# Changing a nanobody's interface with a bacterial UPF0251 protein

The target was the bacterial UPF0251 protein SAMN02745165_02399.

Target sequence: MSPRPKKLRNCCPSRQPEDLVFKPAGTPMSKLEILSLAVDELEAISLCDGEGLTQQEAGEKMGISRGTVQRLVTNGRRKIVEAILQGKALEIHIPETDADEEPGC

Starting nanobody sequence: QLQLVESGGGLVQAGGSLRLSCTASGSAVNMGWFRQGPGKEREFVASINWVLDWTYYADSVKGRFTISRDNAKNTLYLQMNSLKSEDTAVYYCAALAILGNRMTVRHWGKGTRVTVSS

Predicted complex (target, then binder):
Amino acid sequence: MSPRPKKLRNCCPSRQPEDLVFKPAGTPMSKLEILSLAVDELEAISLCDGEGLTQQEAGEKMGISRGTVQRLVTNGRRKIVEAILQGKALEIHIPETDADEEPGC
Amino acid sequence: QLQLVESGGGLVQAGGSLRLSCTASGSAVNMGWFRQGPGKEREFVASINWVLDWTYYADSVKGRFTISRDNAKNTLYLQMNSLKSEDTAVYYCAALAILGNRMTVRHWGKGTRVTVSS
Repeated sequence: MSPRPKKLRNCCPSRQPEDLVFKPAGTPMSKLEILSLAVDELEAISLCDGEGLTQQEAGEKMGISRGTVQRLVTNGRRKIVEAILQGKALEIHIPETDADEEPGC
Repeated sequence: QLQLVESGGGLVQAGGSLRLSCTASGSAVNMGWFRQGPGKEREFVASINWVLDWTYYADSVKGRFTISRDNAKNTLYLQMNSLKSEDTAVYYCAALAILGNRMTVRHWGKGTRVTVSS
């Protein structure tokens, strides 16, 4: 028996233990084209469009260059609009963690 | 330049609890904790992404550790419960960046030592 569903933010517990999917209602994933929205693209859009930060400010928070933020926002916005207008699924993959740098060399 | 300062480390008996803090000189979307035990490579412990409201935990600490953040104070916390001797390590706060499908460390703190005695 599954626990009580979480609030609106949690789309589908049985489908997304590590990844998120947003899709047209009533159409199974097997019938949808899938667009992969990268986490960094979503982060950039959230900061710039959701919070109204400049690309420079968003870059500082994300730890990336302003030019990279511009590319991420442009690409992410295109994918979101495409998914909505063409009835595609947006899939967001959990990034892999990498601890390859040492402190204080 | 982002600076990270950890505190809260110390000596604790097995089964006990500690809370680590990390104060940042600015804000970062992704922050986390790593640790390095004696003779071991540094390993991921936990991270939080406040844009997506995600928290991630290494399997070895899941259910025992809780990562959280106070955005108003630019402070990251790690609540460590049910501590085991295997948790003995220097704990590092880190600011992370996601680029592509990889999460990498952009800035390391200086570390705070946690010793769990049996």

All structures and effects on binding were computed with a model, not measured.

## Contacts around target Leu42 and Lys61

Trial 1 combined L52I, Y56F, I98V and R102L in the binder. Leu52 had rested against target Leu42, Tyr56 against target Ile94, and Ile98 against target Val39 and Pro95, while Arg102 grazed target Pro95 and Glu96. Predicted affinity fell sharply. No reliable pose emerged, so the damage could not be traced to one change.

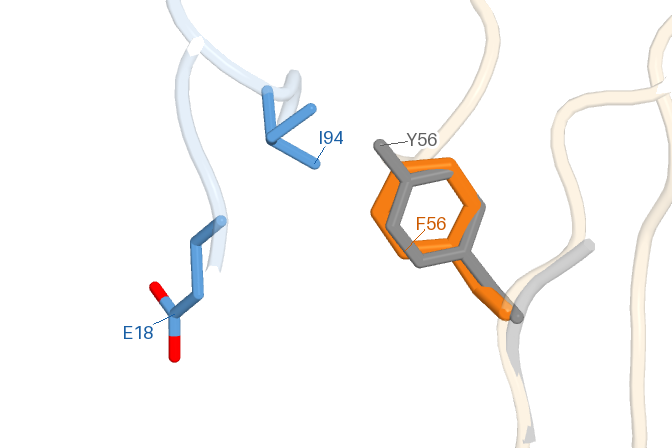
Y56F overlaid on the earlier pose, with the old side chain in gray, the new one in orange and target Glu18 and Ile94 in blue. Only one of the repeated predictions is pictured each time, with dashes for its possible hydrogen bonds; the text counts only contacts that most of the models share.

Trial 2 made S27G in the starting design, removing a serine that hydrogen-bonded to target Lys61. The design ranked about the same. Gly27 only brushed that lysine, and contacts elsewhere rearranged, suggesting that the bond was dispensable.

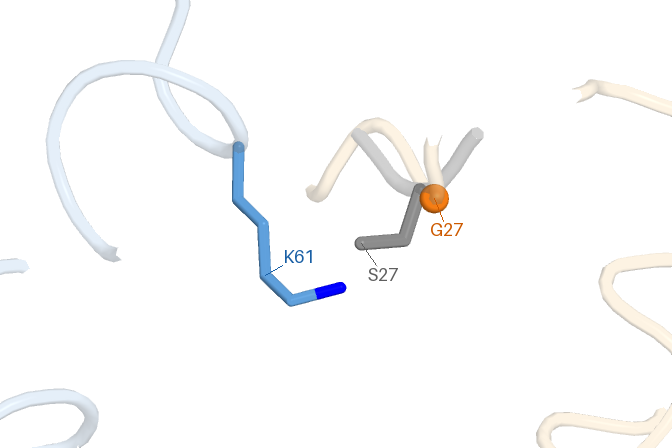
S27G beside target Lys61, with the old binder overlaid on the new pose.

Trial 3 changed only the binder leucine lying against target Leu42, through L52D. This was predicted to weaken binding greatly, and the model could not place the binder with confidence. A carboxylate probably suited this nonpolar spot poorly, since burying a charge is costly.

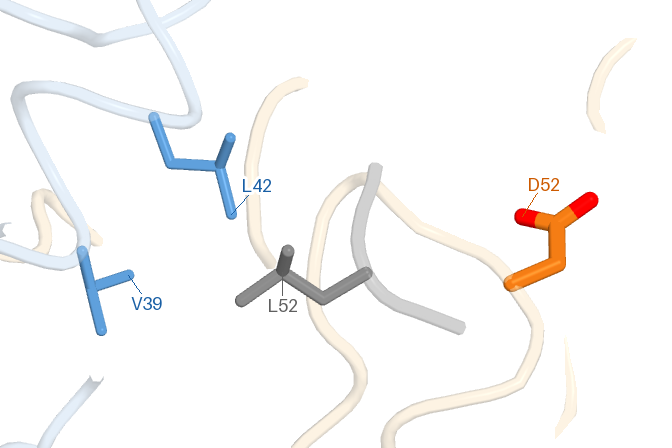
L52D overlaid on the earlier pose, near target Val39 and Leu42.

Trial 4 put an aromatic ring at the same contact with target Leu42, through L52Y. The modelled interaction became far weaker, again without a dependable pose. Taken with the aspartate result, this suggested a need for both leucine's size and its nonpolar character.

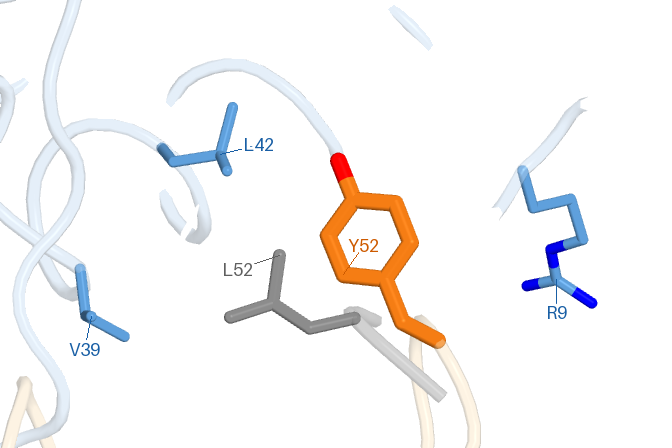
L52Y overlaid on the earlier pose, near target Arg9, Val39 and Leu42.

## The binder's loops around target Val39 and Asp40

Trial 5 introduced I98R where the binder's isoleucine had touched target Val39 and Pro95. Predicted affinity hardly moved. Arg98 kept only the proline contact and two backbone bonds to target Glu96 disappeared, but new packing against target Gly63 may have compensated.

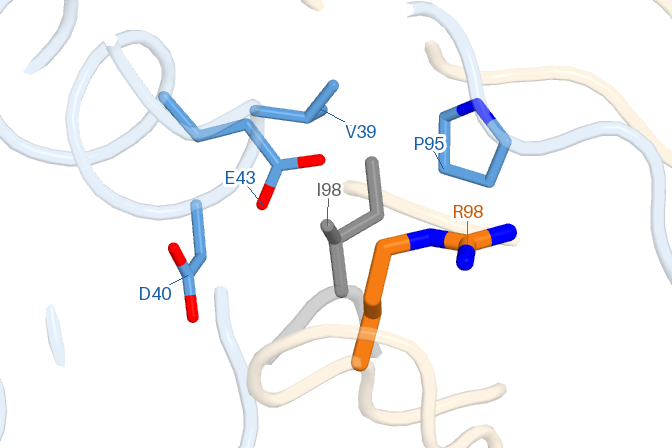
I98R among target Val39, Asp40, Glu43 and Pro95.

Trial 6 combined L52Y, A97G and L99Y. Binder Leu52 had met target Leu42, Ala97 had skimmed target Met62 and Gly63, and Leu99 had skimmed target Asp40 and Thr68. The variant ranked far worse and gave no trustworthy pose. L52Y had done as much alone, so it could account for the result.

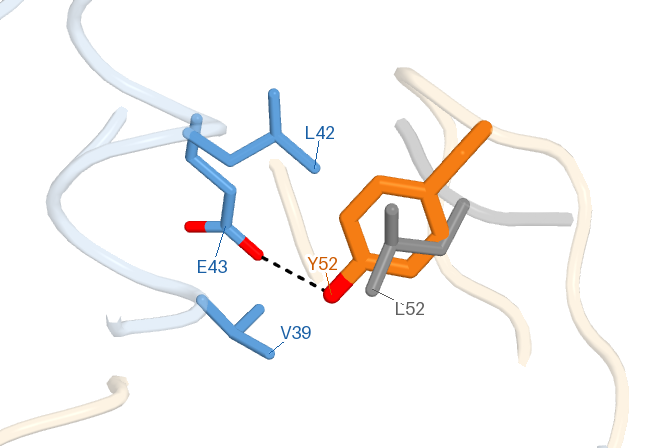
L52Y near target Val39, Leu42 and Glu43.

Trial 7 made G100R, at a binder glycine whose backbone hydrogen-bonded to target Asp40. It was expected neither to help nor to hurt, leaving the starting design as the running best. Arg100 retained the bond, which needed no particular side chain, and apparently added little of its own.

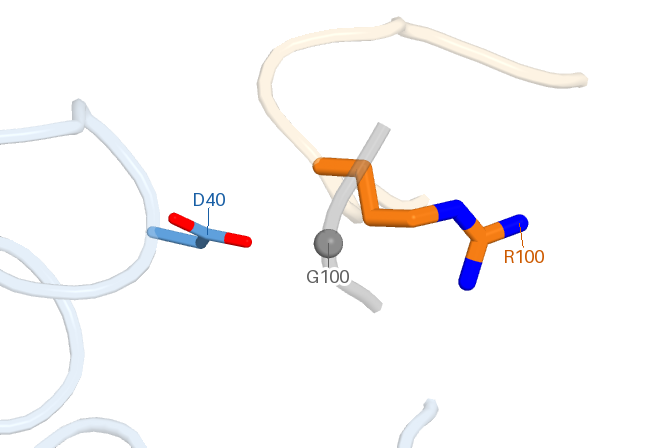
G100R beside target Asp40.

Trial 8 brought together V29A, D53G and G100D. Binder Val29 had nestled against target Leu47, Lys61 and Met62, sharing a backbone bond with the lysine. Binder Asp53 had formed a salt bridge with target Arg9, and Gly100 had bonded to target Asp40. Predicted affinity rose, and this became the running best.

Ala29 kept just its backbone bond, and Gly53 had no stable partner. Binder Asp100 kept the bond to target Asp40 and gained a salt bridge to target Arg71, while binder Leu99 settled against target Thr68. These gains plausibly outweighed the lost contacts and the repulsion between the aspartates, though no change was isolated.

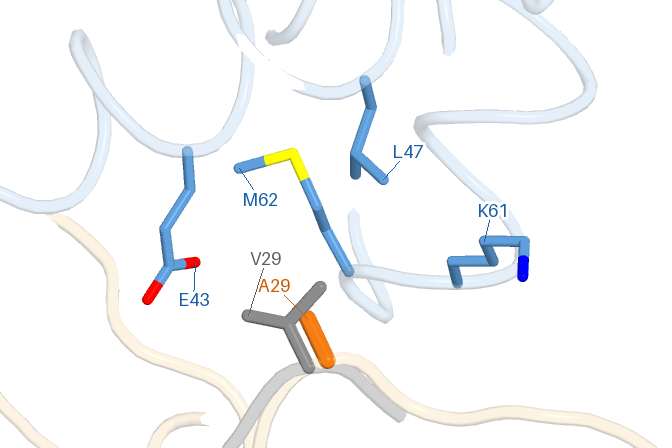
V29A among target Glu43, Leu47, Lys61 and Met62.

## Contacts near target Thr68, Arg71 and Ile94

Trial 9 added S27R, Y56F and L99D to the new running best. Binder Ser27 had bonded to target Lys61, Tyr56 had lacked a consistent partner, and Leu99 had leaned on target Thr68. The set was predicted to weaken binding severely. With no credible pose, the charge replacing leucine's packing was only one possible cause.

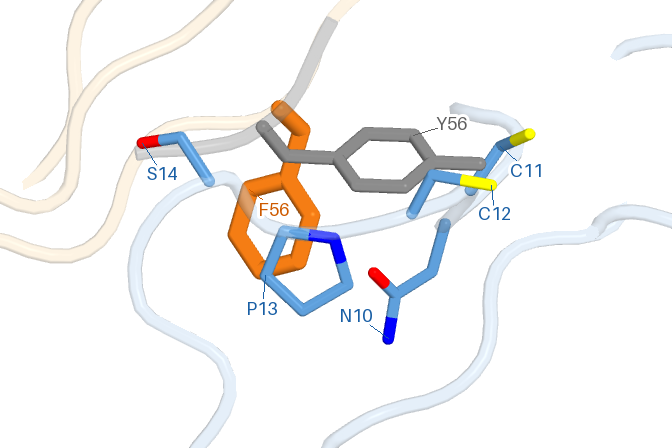
Y56F beside the target stretch from Asn10 to Ser14.

Trial 10 tested W54Y, T104M and V105W. Binder Trp54 had covered target Leu20, Ile92 and Ile94, Thr104 had made no lasting contact, and Val105 had grazed target Pro103. Predicted affinity dropped steeply, and the binder's placement was uncertain. The bulkier residues at 104 and 105 might have disturbed their loop, but no contacts confirmed this.

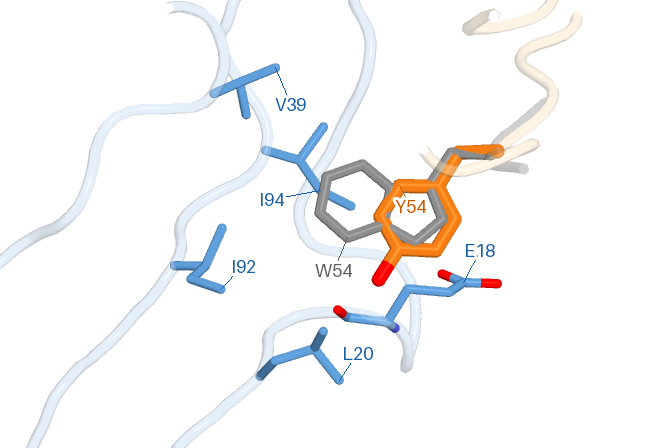
W54Y overlaid on the earlier pose, near target Leu20, Ile92 and Ile94.

Trial 11 made N49S, D100G and N101G. Binder Asn49 had hydrogen-bonded to target Glu43, Asp100 had engaged target Asp40 and Arg71, and Asn101 had brushed target Pro95 and Glu96. The modelled interaction got weaker. Ser49 and Gly100 preserved the hydrogen bonds and Gly101 still brushed the proline, making the lost salt bridge a plausible contributor.

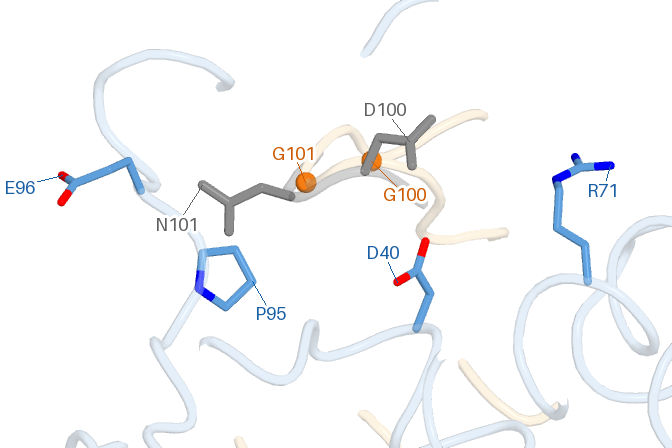
N101G and D100G near target Asp40, Arg71, Pro95 and Glu96.

Trial 12 combined N49S, W50V and D100R, altering the binder's partners for target Glu43, Asp40 and Arg71 along with Trp50, which had no steady contact. The ranking was essentially unchanged. Both hydrogen bonds survived, Val50 found no partner, and binder Ala29 reached target Met62. The salt bridge vanished here too, so it was apparently not indispensable.

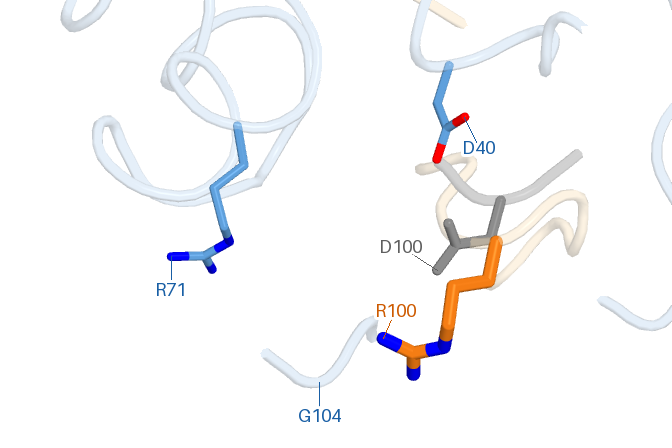
D100R near target Asp40, Arg71 and Gly104.

Trial 13 introduced A28E, L99Y and R102F. Binder Leu99 had sat against target Thr68, while Ala28 and Arg102 lightly touched target Lys61 and Glu96, respectively. The combination was expected to hurt. Phe102 packed against target Glu96 and Glu28 made only glancing contacts, while Tyr99 left the threonine, perhaps because its ring fitted leucine's space poorly.

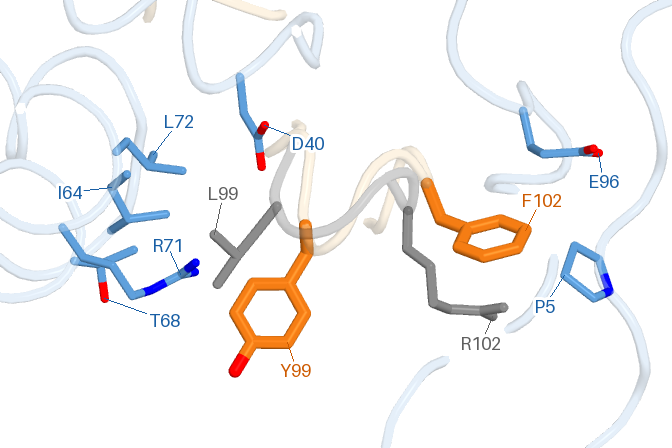
L99Y and R102F with target residues including Asp40, Thr68 and Glu96.

Trial 14 made W54L alone, shrinking the binder side chain that spanned target Leu20, Ile92 and Ile94. Predicted affinity held level, and the change was not kept. Leu54 retained only the Ile94 contact, so the broad ring seemed unnecessary.

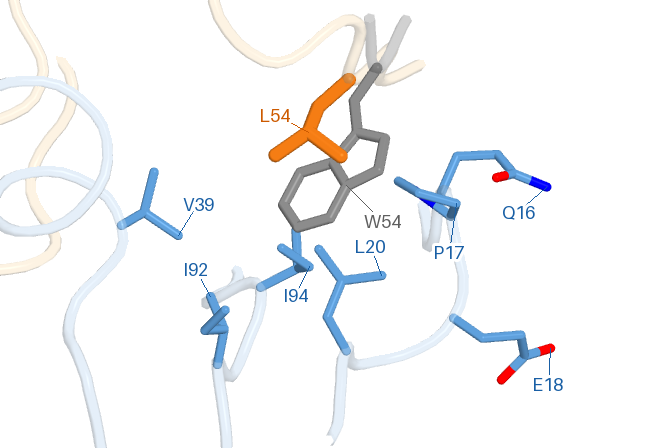
W54L with target residues including Leu20, Ile92 and Ile94.

Trial 15 joined N49S, W54L, A97R and N101G. Binder Asn49 had bonded to target Glu43, and Trp54 had covered the same nonpolar patch. Binder Ala97 had grazed target Met62 and Gly63, as Asn101 had target Pro95 and Glu96. The design ranked better, and all four changes were carried forward.

Arg97 hydrogen-bonded to the backbone of target Gly63 and lay against target Ile64. Ser49 lost the bond, Leu54 touched target Ile94, and Gly101 remained peripheral. Arginine's long stem and hydrogen-bonding tip offered a likely explanation, although A97R was never tested alone.

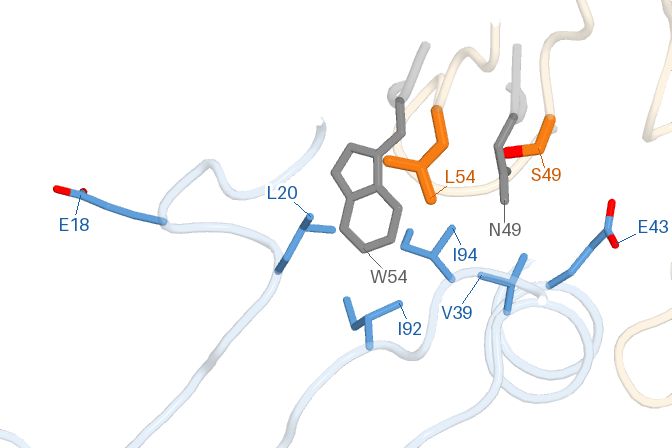
W54L and N49S with target residues including Leu20, Glu43 and Ile94.

## Between target Leu8 and Pro95

Trial 16 applied M103I to a binder methionine resting on target Leu8. It was predicted to strengthen binding and entered the running best. Ile103 touched both target Leu8 and Pro95. As the pose shifted, binder Trp50 gained a hydrogen bond to target Ser46, and Val51 met target Val39. The compact, branched side chain probably seated the binder more snugly.

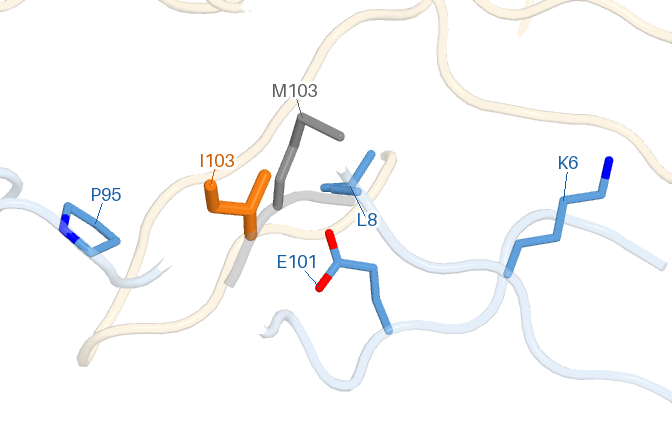
M103I among target Lys6, Leu8, Pro95 and Glu101.

Trial 17 replaced that isoleucine between target Leu8 and Pro95, through I103Y. Predicted affinity fell. Tyr103 kept both contacts, but binder Leu99 lost its packing against target Ile64, hinting that the larger ring strained the loop.

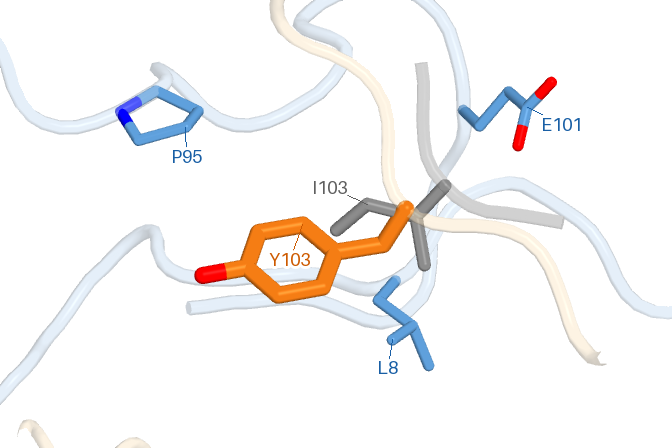
I103Y near target Leu8, Pro95 and Glu101.

## The interface as a whole

The overall best came from trial 16 and carried V29A, N49S, D53G, W54L, A97R, G100D, N101G and M103I. It ranked far better than the start, with a moderately confident predicted interface.

Final sequence: QLQLVESGGGLVQAGGSLRLSCTASGSAANMGWFRQGPGKEREFVASISWVLGLTYYADSVKGRFTISRDNAKNTLYLQMNSLKSEDTAVYYCAALRILDGRITVRHWGKGTRVTVSS

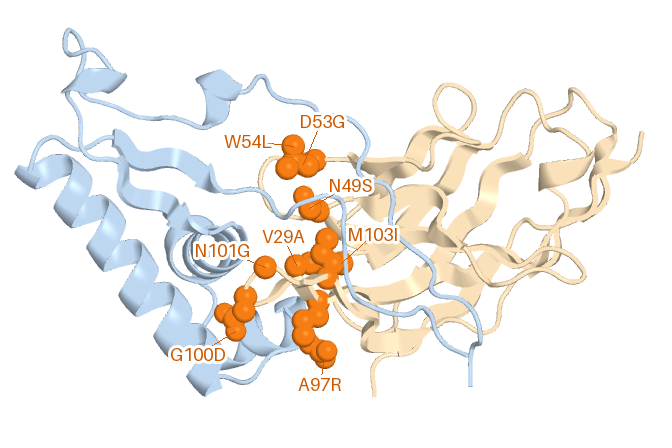
The final complex, with the target in pale blue, the binder in pale orange and side chains differing from the start as orange spheres.

The predictions favored a binder loop mixing polar links with moderately sized nonpolar side chains: Arg97 at target Gly63 and Ile64, Leu99 at target Ile64 and Thr68, and Ile103 at target Leu8 and Pro95. Binder Asp100 paired with target Arg71, though arginine was tolerated in its place, and binder Arg102 formed a salt bridge with the target's own Asp100.

Around that loop, binder Ser27 and Ala29 held target Lys61, Asn30 bonded to target Glu43, and the hydrophobic Trp50 and Val51 covered the target's helical surface from Val39 to Glu51. Binder positions 27, 54 and 98 each tolerated a substantial single change.

The predictions also favored keeping leucine at binder position 52, although it was not among the final contacts. They argued against aspartate or tyrosine there, against tyrosine at 103 and, on the less certain evidence of combined changes, against aspartate or tyrosine at 99.